# Reading a nanobody interface on GlcNAc-PI de-N-acetylase

The target is GlcNAc-PI de-N-acetylase from Actinomycetes; the sequence shown may be one domain of it. The binder is a nanobody, a single antibody domain with three variable loops, CDR1 to CDR3. Residues are counted straight along each chain shown, not by an antibody numbering scheme.

Target sequence: MTKVTVVSAHGLDWVWRTGGTILKYVKAGAEVTVVCLSMGERGESASAWAEPNQSAERVRAMRLAEAEKAAAVAGVELRTYDWGDYPMVIDDERRLEVVRLLRELRPDVVLTHGRRDPNNPDHVATARVVEDAAIWARAHGRLPESERFVVRQIHGYEPEFPEFCDFQPDTYIDISDVAEQKLEMMQCSQVQQFMIEVYEQRARYRAIMAGLLLDRKVTHAEAFERFLPAAGGLF

Starting design: QVQLVESGGGLVRTGGSLRLSCAASGSLSDEYVFKWYRQAPGLQREWIATILDDDPARYASSVEGRFTGSRENEETVYLYLNNLEPEDTAVYYCEVRDLLSGRSYWGQGTQVTVSS

Backbone model:
């Protein structure tokens, strides 16, 4: 059984950027775990902060409720940390926690943010900790009480502003058959409704390249860039 | 502060039915989500159902149409297992996520065994 781990900075990053790919894996019988390091309670919840006497704790609860609903629609396990946002600060202990997570989950595929995102430092911090933790997870001497693990695939999903982030997609996933269920996941959002149109249009745009590469009609696709080169005995 | 106890597991023949229950004790906030999981021997834990407060329950495709979740009251949920098959043999776990604190609480599980 294929194991997929998604590591996102905030509560719904994974919905927008890779929700279709997650649905494809679930439909194929894969075990998918989504890990949110925070809920985006401070920096990505503007409409919630319009309420008088609002607090980060209450916004976090609202965002967690959205993420739980989206996880139920997708049929995935949701794990969460409360590392805060704007900024997300990742010290050495938090890096080791991601090492433990990767060794526990033992994913065949990791999906996360891209390495470059001038618009959102929390996304960059998340990509960095995943990449560092994957390197450390293979080391015999780091956390030697647990069994080492080699992460073989890490893909960065598409940021909101791909040109600003110098996003260089090299992998396209045809999500045409799950596009309506992805829309249902996106509709779980109460505070980021405007993102629905952004990522619907994005998926239709990326379908052009996916259709060309697969030589078939593709209506919706999600794009990724690899962190790791491929290795094998053949192409 | 919150403890979960699953019950209702047992041995049943193929095609049989069981009702699992998950009872929470202690103080829960008004904002929480109950989930069901199962773990077969040698396999990873599988999510199978989420019981939402205001929305219909959601199910894994492997059990949809056969399993039904419902809430009896604020502290107790059920999972009805129908048309059981040998591959449904597993330990069934309940989780509650308190949405205010973000904490999850887990029960110790209840064994379901489906014989041919």
């Amino acid at each position: 059984m294929t194991k997929v781990t998604v590591v996102s900075a905030h509560g719904l990053d994974w919905v927008w950027r890779t929700g279709g790919t997650i649905l494809k894996y679930v439909k194929a019988g894969a075990e998918v775990t989504v890990v949110c390091l925070s809920m985006g309670e401070r920096g990505e919840s503007a409409s919630a902060w319009a309420e008088p006497n609002q607090s980060a704790e209450r916004v976090r609860a609202m965002r967690l409720a959205e993420a739980e609903k989206a996880a139920a629609v997708a049929g995935v396990e949701l794990r969460t940390y409360d590392w805060g946002d704007y900024p997300m600060v990742i010290d050495d202990e938090r890096r080791l926690e991601v090492v433990r997570l990767l060794r526990e989950l033992r994913p065949d595929v990791v999906l996360t943010h891209g390495r470059r995102d001038p618009n959102n430092p929390d996304h960059v911090a998340t990509a960095r900790v995943v990449e560092d933790a994957a390197i450390w997870a293979r080391a015999h001497g780091r956390l030697p009480e647990s069994e080492r693990f080699v992460v073989r695939q890490i893909h960065g999903y598409e940021p909101e502003f791909p040109e600003f982030c110098d996003f260089q997609p090299d992998t396209y996933i045809d999500i045409s058959d799950v596009a309506e269920q992805k829309l249902e996941m996106m509709q779980c959002s109460q505070v980021q409704q405007f993102m629905i149109e952004v990522y619907e249009q994005r998926a239709r745009y990326r379908a052009i390249m996916a259709g060309l590469l697969l030589d078939r009609k593709v209506t919706h696709a999600e794009a990724f860039e690899r962190f790791l080169p491929a290795a094998g005995g053949l192409f | 502060q919150v403890q979960l106890v699953e019950s209702g597991g047992g041995l049943v023949r193929t095609g049989g039915s069981l009702r699992l229950s998950c009872a929470a004790s202690g103080s829960l906030s008004d904002e929480y989500v109950f989930k069901w999981y199962r773990q077969a021997p040698g396999l990873q834990r599988e999510w199978i159902a989420t019981i939402l407060d205001d929305d219909p329950a959601r199910y894994a495709s492997s059990v949809e149409g056969r399993f039904t979740g419902s809430r009896e009251n604020e502290e107790t949920v059920y999972l009805y297992l129908n048309n059981l098959e040998p591959e449904d043999t597993a330990v069934y776990y309940c989780e509650v996520r308190d949405l205010l604190s973000g904490r999850s609480y887990w029960g110790q599980g209840t064994q379901v065994t489906v014989s041919s």

The starting design sits across a target helix carrying L64, A65, E68, K69 and A72, and reaches a neighboring strand (E77 to T80). From CDR1, binder K35 forms a salt bridge with target E68. From CDR2, T50 and R58 rest on A72, D55 pairs with K69, and R58 also pairs with E184 on another helix. From CDR3, R97 contacts L64, E68, L78 and T80, L99 covers L64 and A65, and L100 lies near E57 and R60. Framework residues Q44, R45 and W47 extend the contact to K3, E31, E77 and G75.

All the structures here are models, and whether a mutation helps or hurts binding is a computed prediction that no experiment has confirmed.

## CDR1 and CDR3 around E68

What happens with K to S at position 35? In the starting design, K35 forms a salt bridge with target E68.

Prediction: the mutation is strongly disfavored by the calculation, so the starting design remains the current lead. The model cannot place this variant with confidence. A likely reason is that serine, short and uncharged, cannot replace lysine's charge pairing with E68.

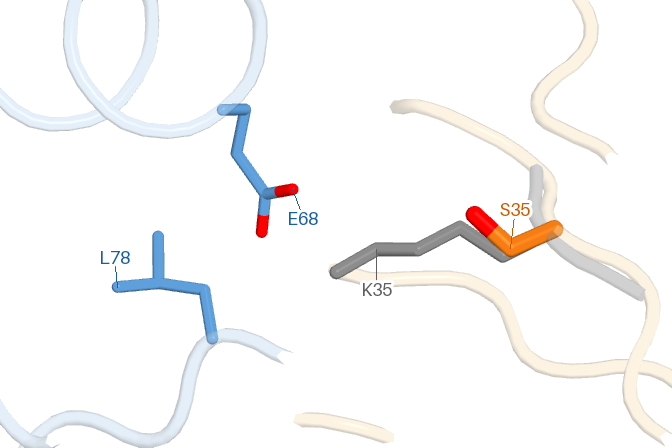
K35S laid onto the earlier pose, with the old side chain gray, the new one orange, and target residues E68 and L78 blue. Throughout, dashed lines are the polar contacts of just the one model drawn; the description keeps to bonds found in a majority of the models.

Can an aromatic residue stand in for the CDR3 arginine, with R to Y at position 97? R97 lies against L64, forms a salt bridge with E68, and hydrogen-bonds to T80 and the backbone of L78.

Prediction: the tyrosine design comes out far behind, and the lead is unchanged. No reliable placement emerges for Y97. Tyrosine is large and can hydrogen-bond, but it has no positive charge to offer E68, which probably matters.

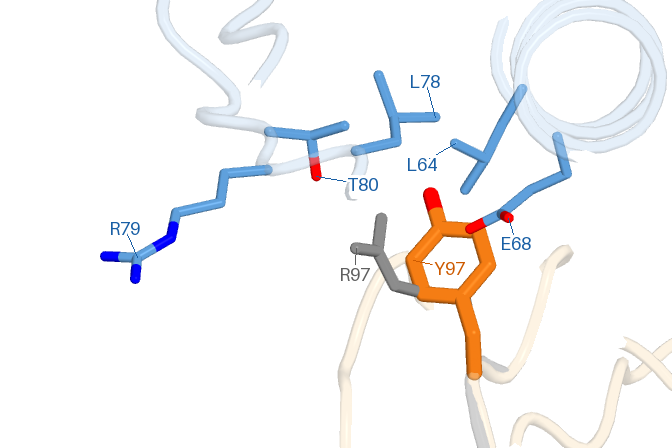
R97Y laid onto the earlier pose, near target residues L64, E68, L78, R79 and T80.

What if two CDR3 side chains shrink together, R to G at position 97 and L to T at position 99? The first holds the contacts just described; the second covers L64 and A65.

Prediction: the pair is predicted to impair binding severely, and it is not carried forward. The modelled pose is too uncertain to read contacts from. The changes remove both a charge and a greasy surface, a plausible cause, but their effects cannot be separated.

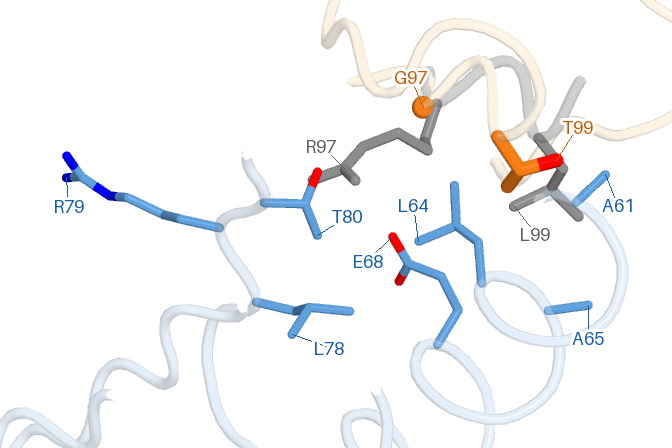
R97G and L99T laid onto the earlier pose, near target residues A61, L64, A65, E68, L78, R79 and T80.

## CDR2 and CDR3 along the helix

Are gentler swaps tolerated, with R to K at position 58 and L to V at position 99? R58 rests on A72 and pairs with E184, while L99 covers L64 and A65.

Prediction: this design falls far behind the current lead, which stays in place. Again the model commits to no clear pose. Lysine keeps the positive charge and valine stays hydrophobic, so general character alone may not be enough; which change matters more is unknown.

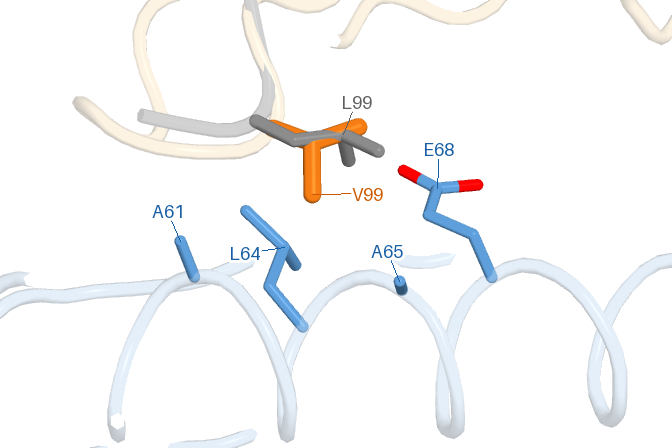
L99V laid onto the earlier pose, near target residues A61, L64, A65 and E68.

Does a smaller side chain suit CDR2, with T to A at position 50? T50 rests against A72.

Prediction: the mutation is favored by the calculation, and A50 joins the current lead. The new side chain only grazes A72, so added contact does not explain the gain. Perhaps a small, nonpolar residue simply sits more easily beside the target's alanine.

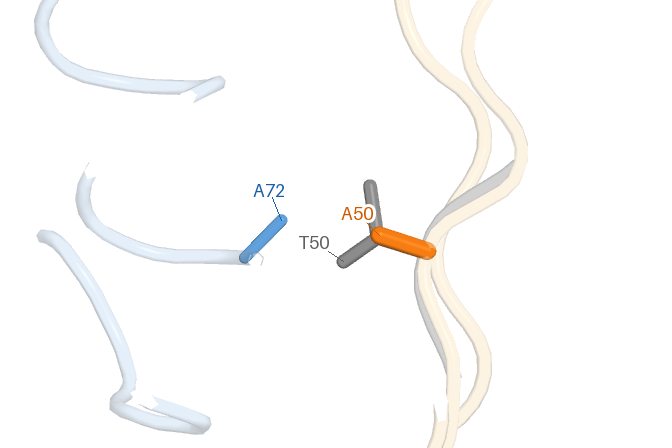
T50A beside target residue A72.

## E68 again, from both loops

Can a different nitrogen-bearing side chain serve in CDR1, with K to H at position 35? K35 still forms its salt bridge with E68.

Prediction: histidine comes out behind, though not drastically, and K35 stays. H35 hydrogen-bonds to E68. Nearby, W47 gains V76 and E77 and L52 gains K69, but Y37 loses E77 and R97 loses L64 and its T80 hydrogen bond. Histidine is often uncharged, so a weaker hold on E68 is a reasonable inference.

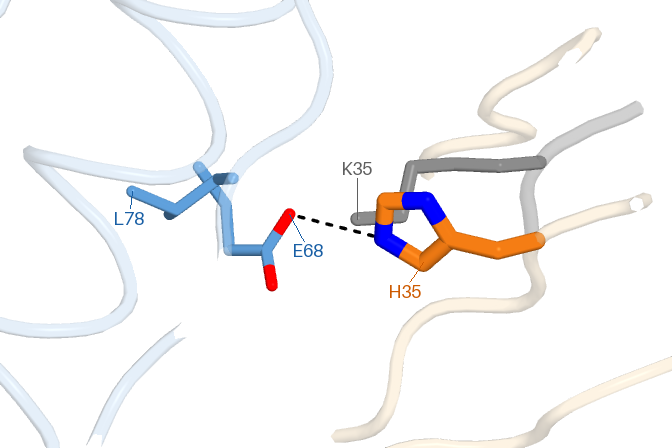
K35H near target residues E68 and L78.

What does reversing the charge do, with R to D at position 97? The arginine still links E68, L78 and T80 and lies on L64.

Prediction: this design is predicted to bind far worse than the lead, which does not change. The variant has no trustworthy pose. Aspartate would bring a negative charge toward negative E68, so repulsion is the likely problem.

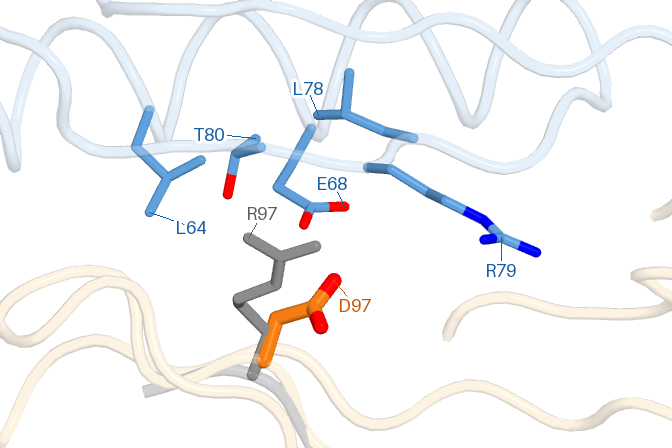
R97D laid onto the earlier pose, near target residues L64, E68, L78, R79 and T80.

And a ring that can still hydrogen-bond, with R to H at position 97? The contacts at stake are the same.

Prediction: the calculation disfavors histidine by a wide margin, so R97 remains. H97 keeps L64 and a hydrogen bond to E68, and W47 gains V76 and E77. The salt bridge and the links to L78 and T80 are absent, which suggests that the shorter side chain does only part of arginine's work.

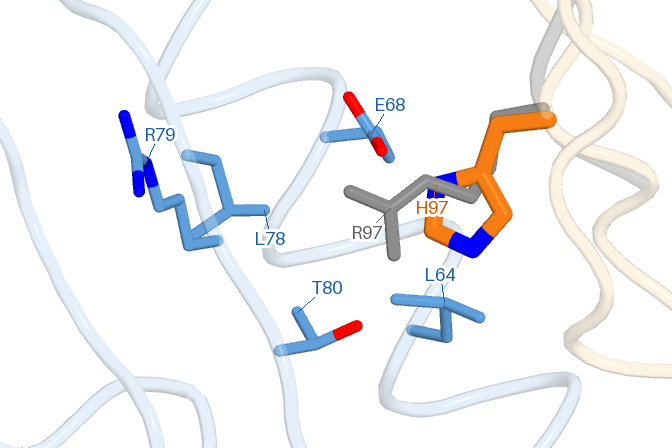
R97H near target residues L64, E68, L78, R79 and T80.

## The outer edge of CDR2

What follows from R to V at position 58 together with L to K at position 100? R58 touches A72 and pairs with E184; L100 lies on E57, and its backbone hydrogen-bonds to R60.

Prediction: the double mutant lands far behind, and the lead holds. Neither new side chain has a dependable position. Valine cannot pair with E184, which may contribute, but the lysine's share is unknown.

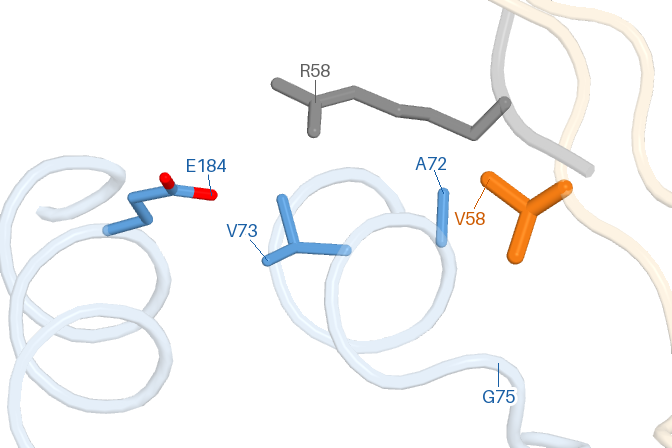
R58V near target residues A72, V73, G75 and E184.

How does the design respond to F to M at position 34 and D to T at position 54? Neither old residue holds a steady contact with the target.

Prediction: the pair is predicted to improve binding, and both mutations enter the current lead. M34 still makes no steady contact, T54 lightly touches K69, and R97 now also lies against E68. These small changes do not really explain the gain, nor show which mutation brings it.

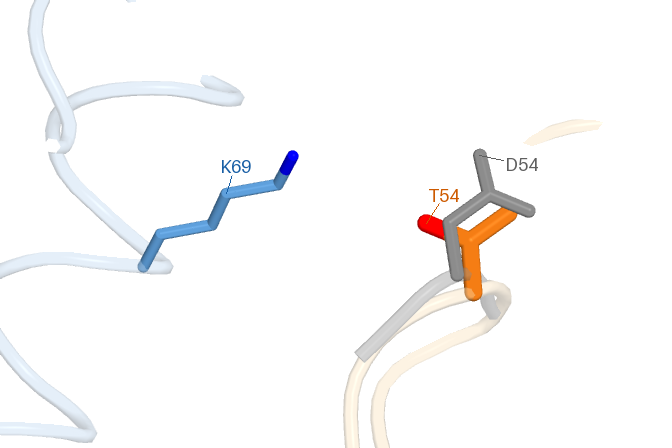
D54T near target residue K69.

Can a long, flexible, uncharged side chain work, with R to M at position 58? This change, made alone, tests the arginine that touches A72 and pairs with E184.

Prediction: methionine is predicted to impair binding greatly, so R58 stays. M58 still covers A72 and adds V73, but the salt bridge with E184 is gone. Losing that charge pairing is the simplest explanation.

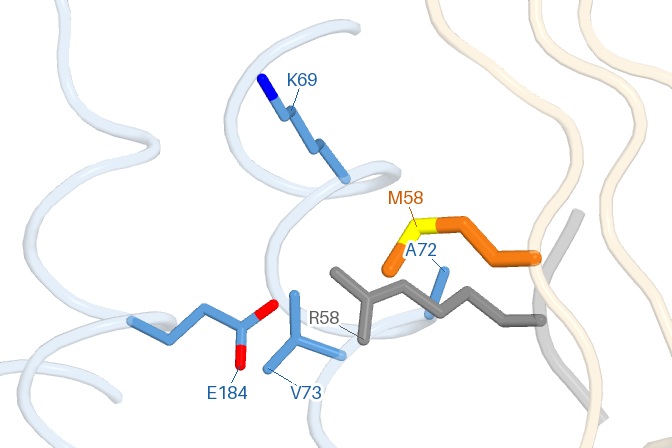
R58M near target residues K69, A72, V73 and E184.

## Between E68 and K69

What if the CDR3 arginine becomes small and polar, with R to S at position 97? In the current lead, R97 lies on L64, E68 and T80 as well as keeping its salt bridge and hydrogen bonds.

Prediction: serine trails the lead by a large margin and is dropped. Its pose cannot be read with confidence. Serine has neither the charge nor the length to replace arginine here, a likely cause.

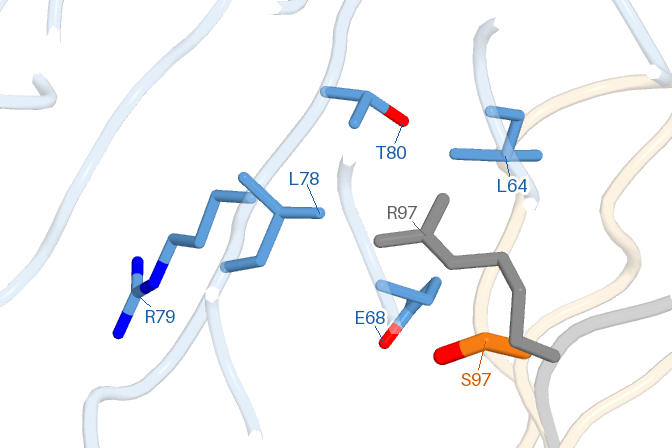
R97S laid onto the earlier pose, near target residues L64, E68, L78, R79 and T80.

Is there room for an aromatic ring in CDR2, with L to F at position 52? L52 only brushes A72.

Prediction: phenylalanine comes out ahead, and F52 becomes part of the current lead. It now lies across E68, K69 and A72. The larger ring probably covers more of the helix surface than leucine did.

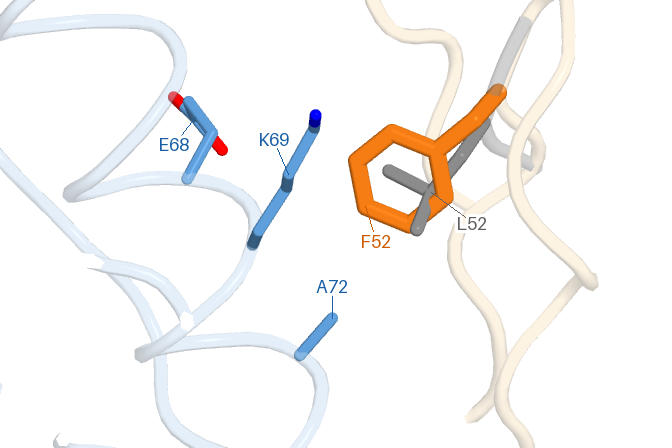
L52F near target residues E68, K69 and A72.

Can the charges in CDR2 be rearranged, with D to R at position 55 and R to I at position 58? D55 pairs with K69, and R58 pairs with E184 while touching A72.

Prediction: the rearranged design is strongly disfavored, and the lead is kept. The binder shifts to a different pose, where R55 pairs with E184 and touches A72 and V73, while I58 meets G75, V76 and E77. One salt bridge is replaced, but the pairing with K69 is lost, which may be costly. The two effects remain entangled.

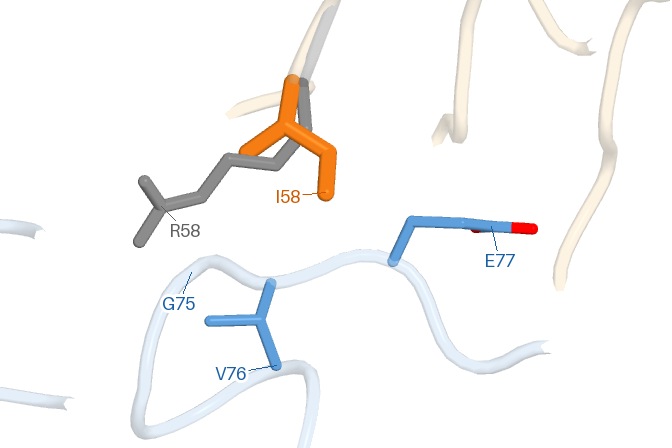
R58I with the old binder laid onto the new pose, near target residues G75, V76 and E77.

## CDR3 and CDR2 in the updated lead

Does R to Y at position 97 fare differently now that A50, M34, T54 and F52 are in place? R97 still spans L64, E68, L78 and T80.

Prediction: tyrosine is again far behind, and the lead stands. Its placement remains unclear. The altered surroundings do not compensate for the lost positive charge, consistent with a need for arginine's pairing with E68.

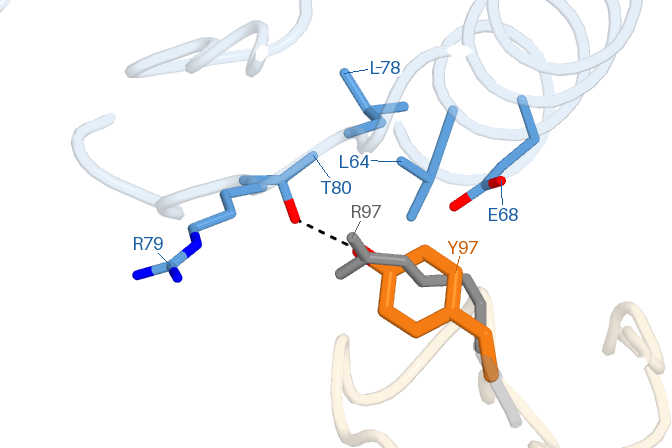
R97Y in the updated lead, near target residues L64, E68, L78, R79 and T80.

Will a branched aliphatic side chain do the ring's job, with F to I at position 52? F52 covers E68, K69 and A72.

Prediction: isoleucine is predicted to weaken binding severely, so F52 remains. I52 keeps E68 and K69 but loses A72. W47 gains E77 and R58 gains V73, while Q44 loses K3 and E31 and R45 loses its salt bridge with E77. The smaller, nonaromatic side chain probably supports this surface less well.

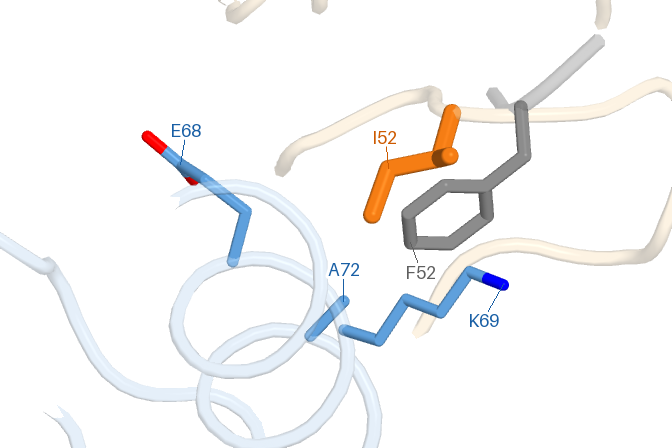
F52I near target residues E68, K69 and A72.

What happens with A to Y at position 50 and L to V at position 99? A50 barely meets A72; L99 covers L64 and A65.

Prediction: this pair falls far behind, and neither mutation is kept. Y50 covers A71 and A72 and its side chain hydrogen-bonds to the backbone of V76; V99 touches A61 and A65 but not L64; R58 gains V73. The added contacts do not explain the loss. Tyrosine's bulk may be unwelcome, but the pair cannot settle it.

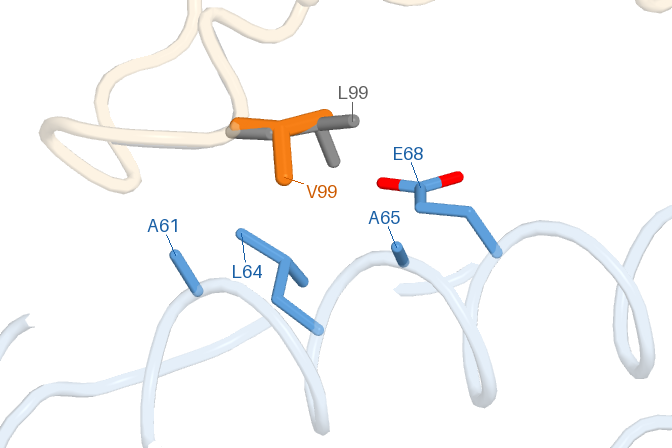
L99V near target residues A61, L64, A65 and E68.

## What this target wants from a binder

The overall best design carries F34M, T50A, L52F and D54T, and is predicted to bind far better than the starting design.

Final design: QVQLVESGGGLVRTGGSLRLSCAASGSLSDEYVMKWYRQAPGLQREWIAAIFDTDPARYASSVEGRFTGSRENEETVYLYLNNLEPEDTAVYYCEVRDLLSGRSYWGQGTQVTVSS

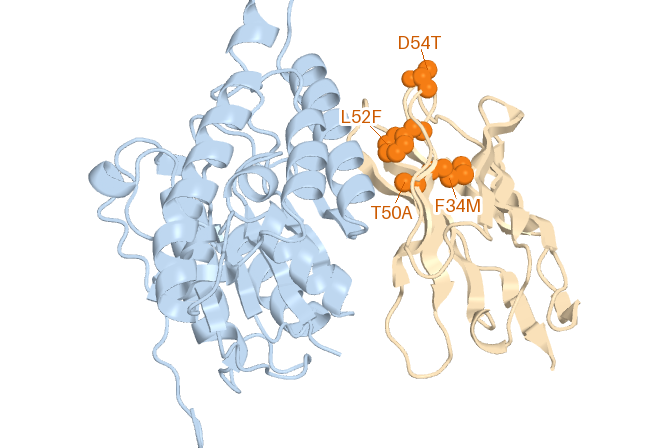
The whole final complex, with the target pale blue, the binder pale orange, and the changed side chains as orange spheres.

The predictions favor positive charge around target E68. At position 97, arginine outranks every replacement tried: tyrosine, aspartate, histidine and serine alone, and glycine alongside a second change. At position 35, lysine is preferred to histidine and strongly preferred to serine. Avoid neutral or negative substitutes at 97 especially.

In CDR2, position 52 favors a broad aromatic ring over leucine or isoleucine, and position 50 favors alanine over threonine; tyrosine there fails only in a pair. Position 58 favors arginine, which meets both A72 and E184. Methionine alone shows that covering A72 is not enough, while lysine, valine and isoleucine were tried only in combinations. Keeping D55 opposite K69 looks sensible, though its one test was also paired.

In CDR3, leucine at 99 is the safer choice against L64 and A65, but no mutation there was tested alone. The shared benefit of M34 and T54 is likewise undivided. Overall, the predictions favor matching the helix's charges first, then covering the surface between them with side chains of the right size.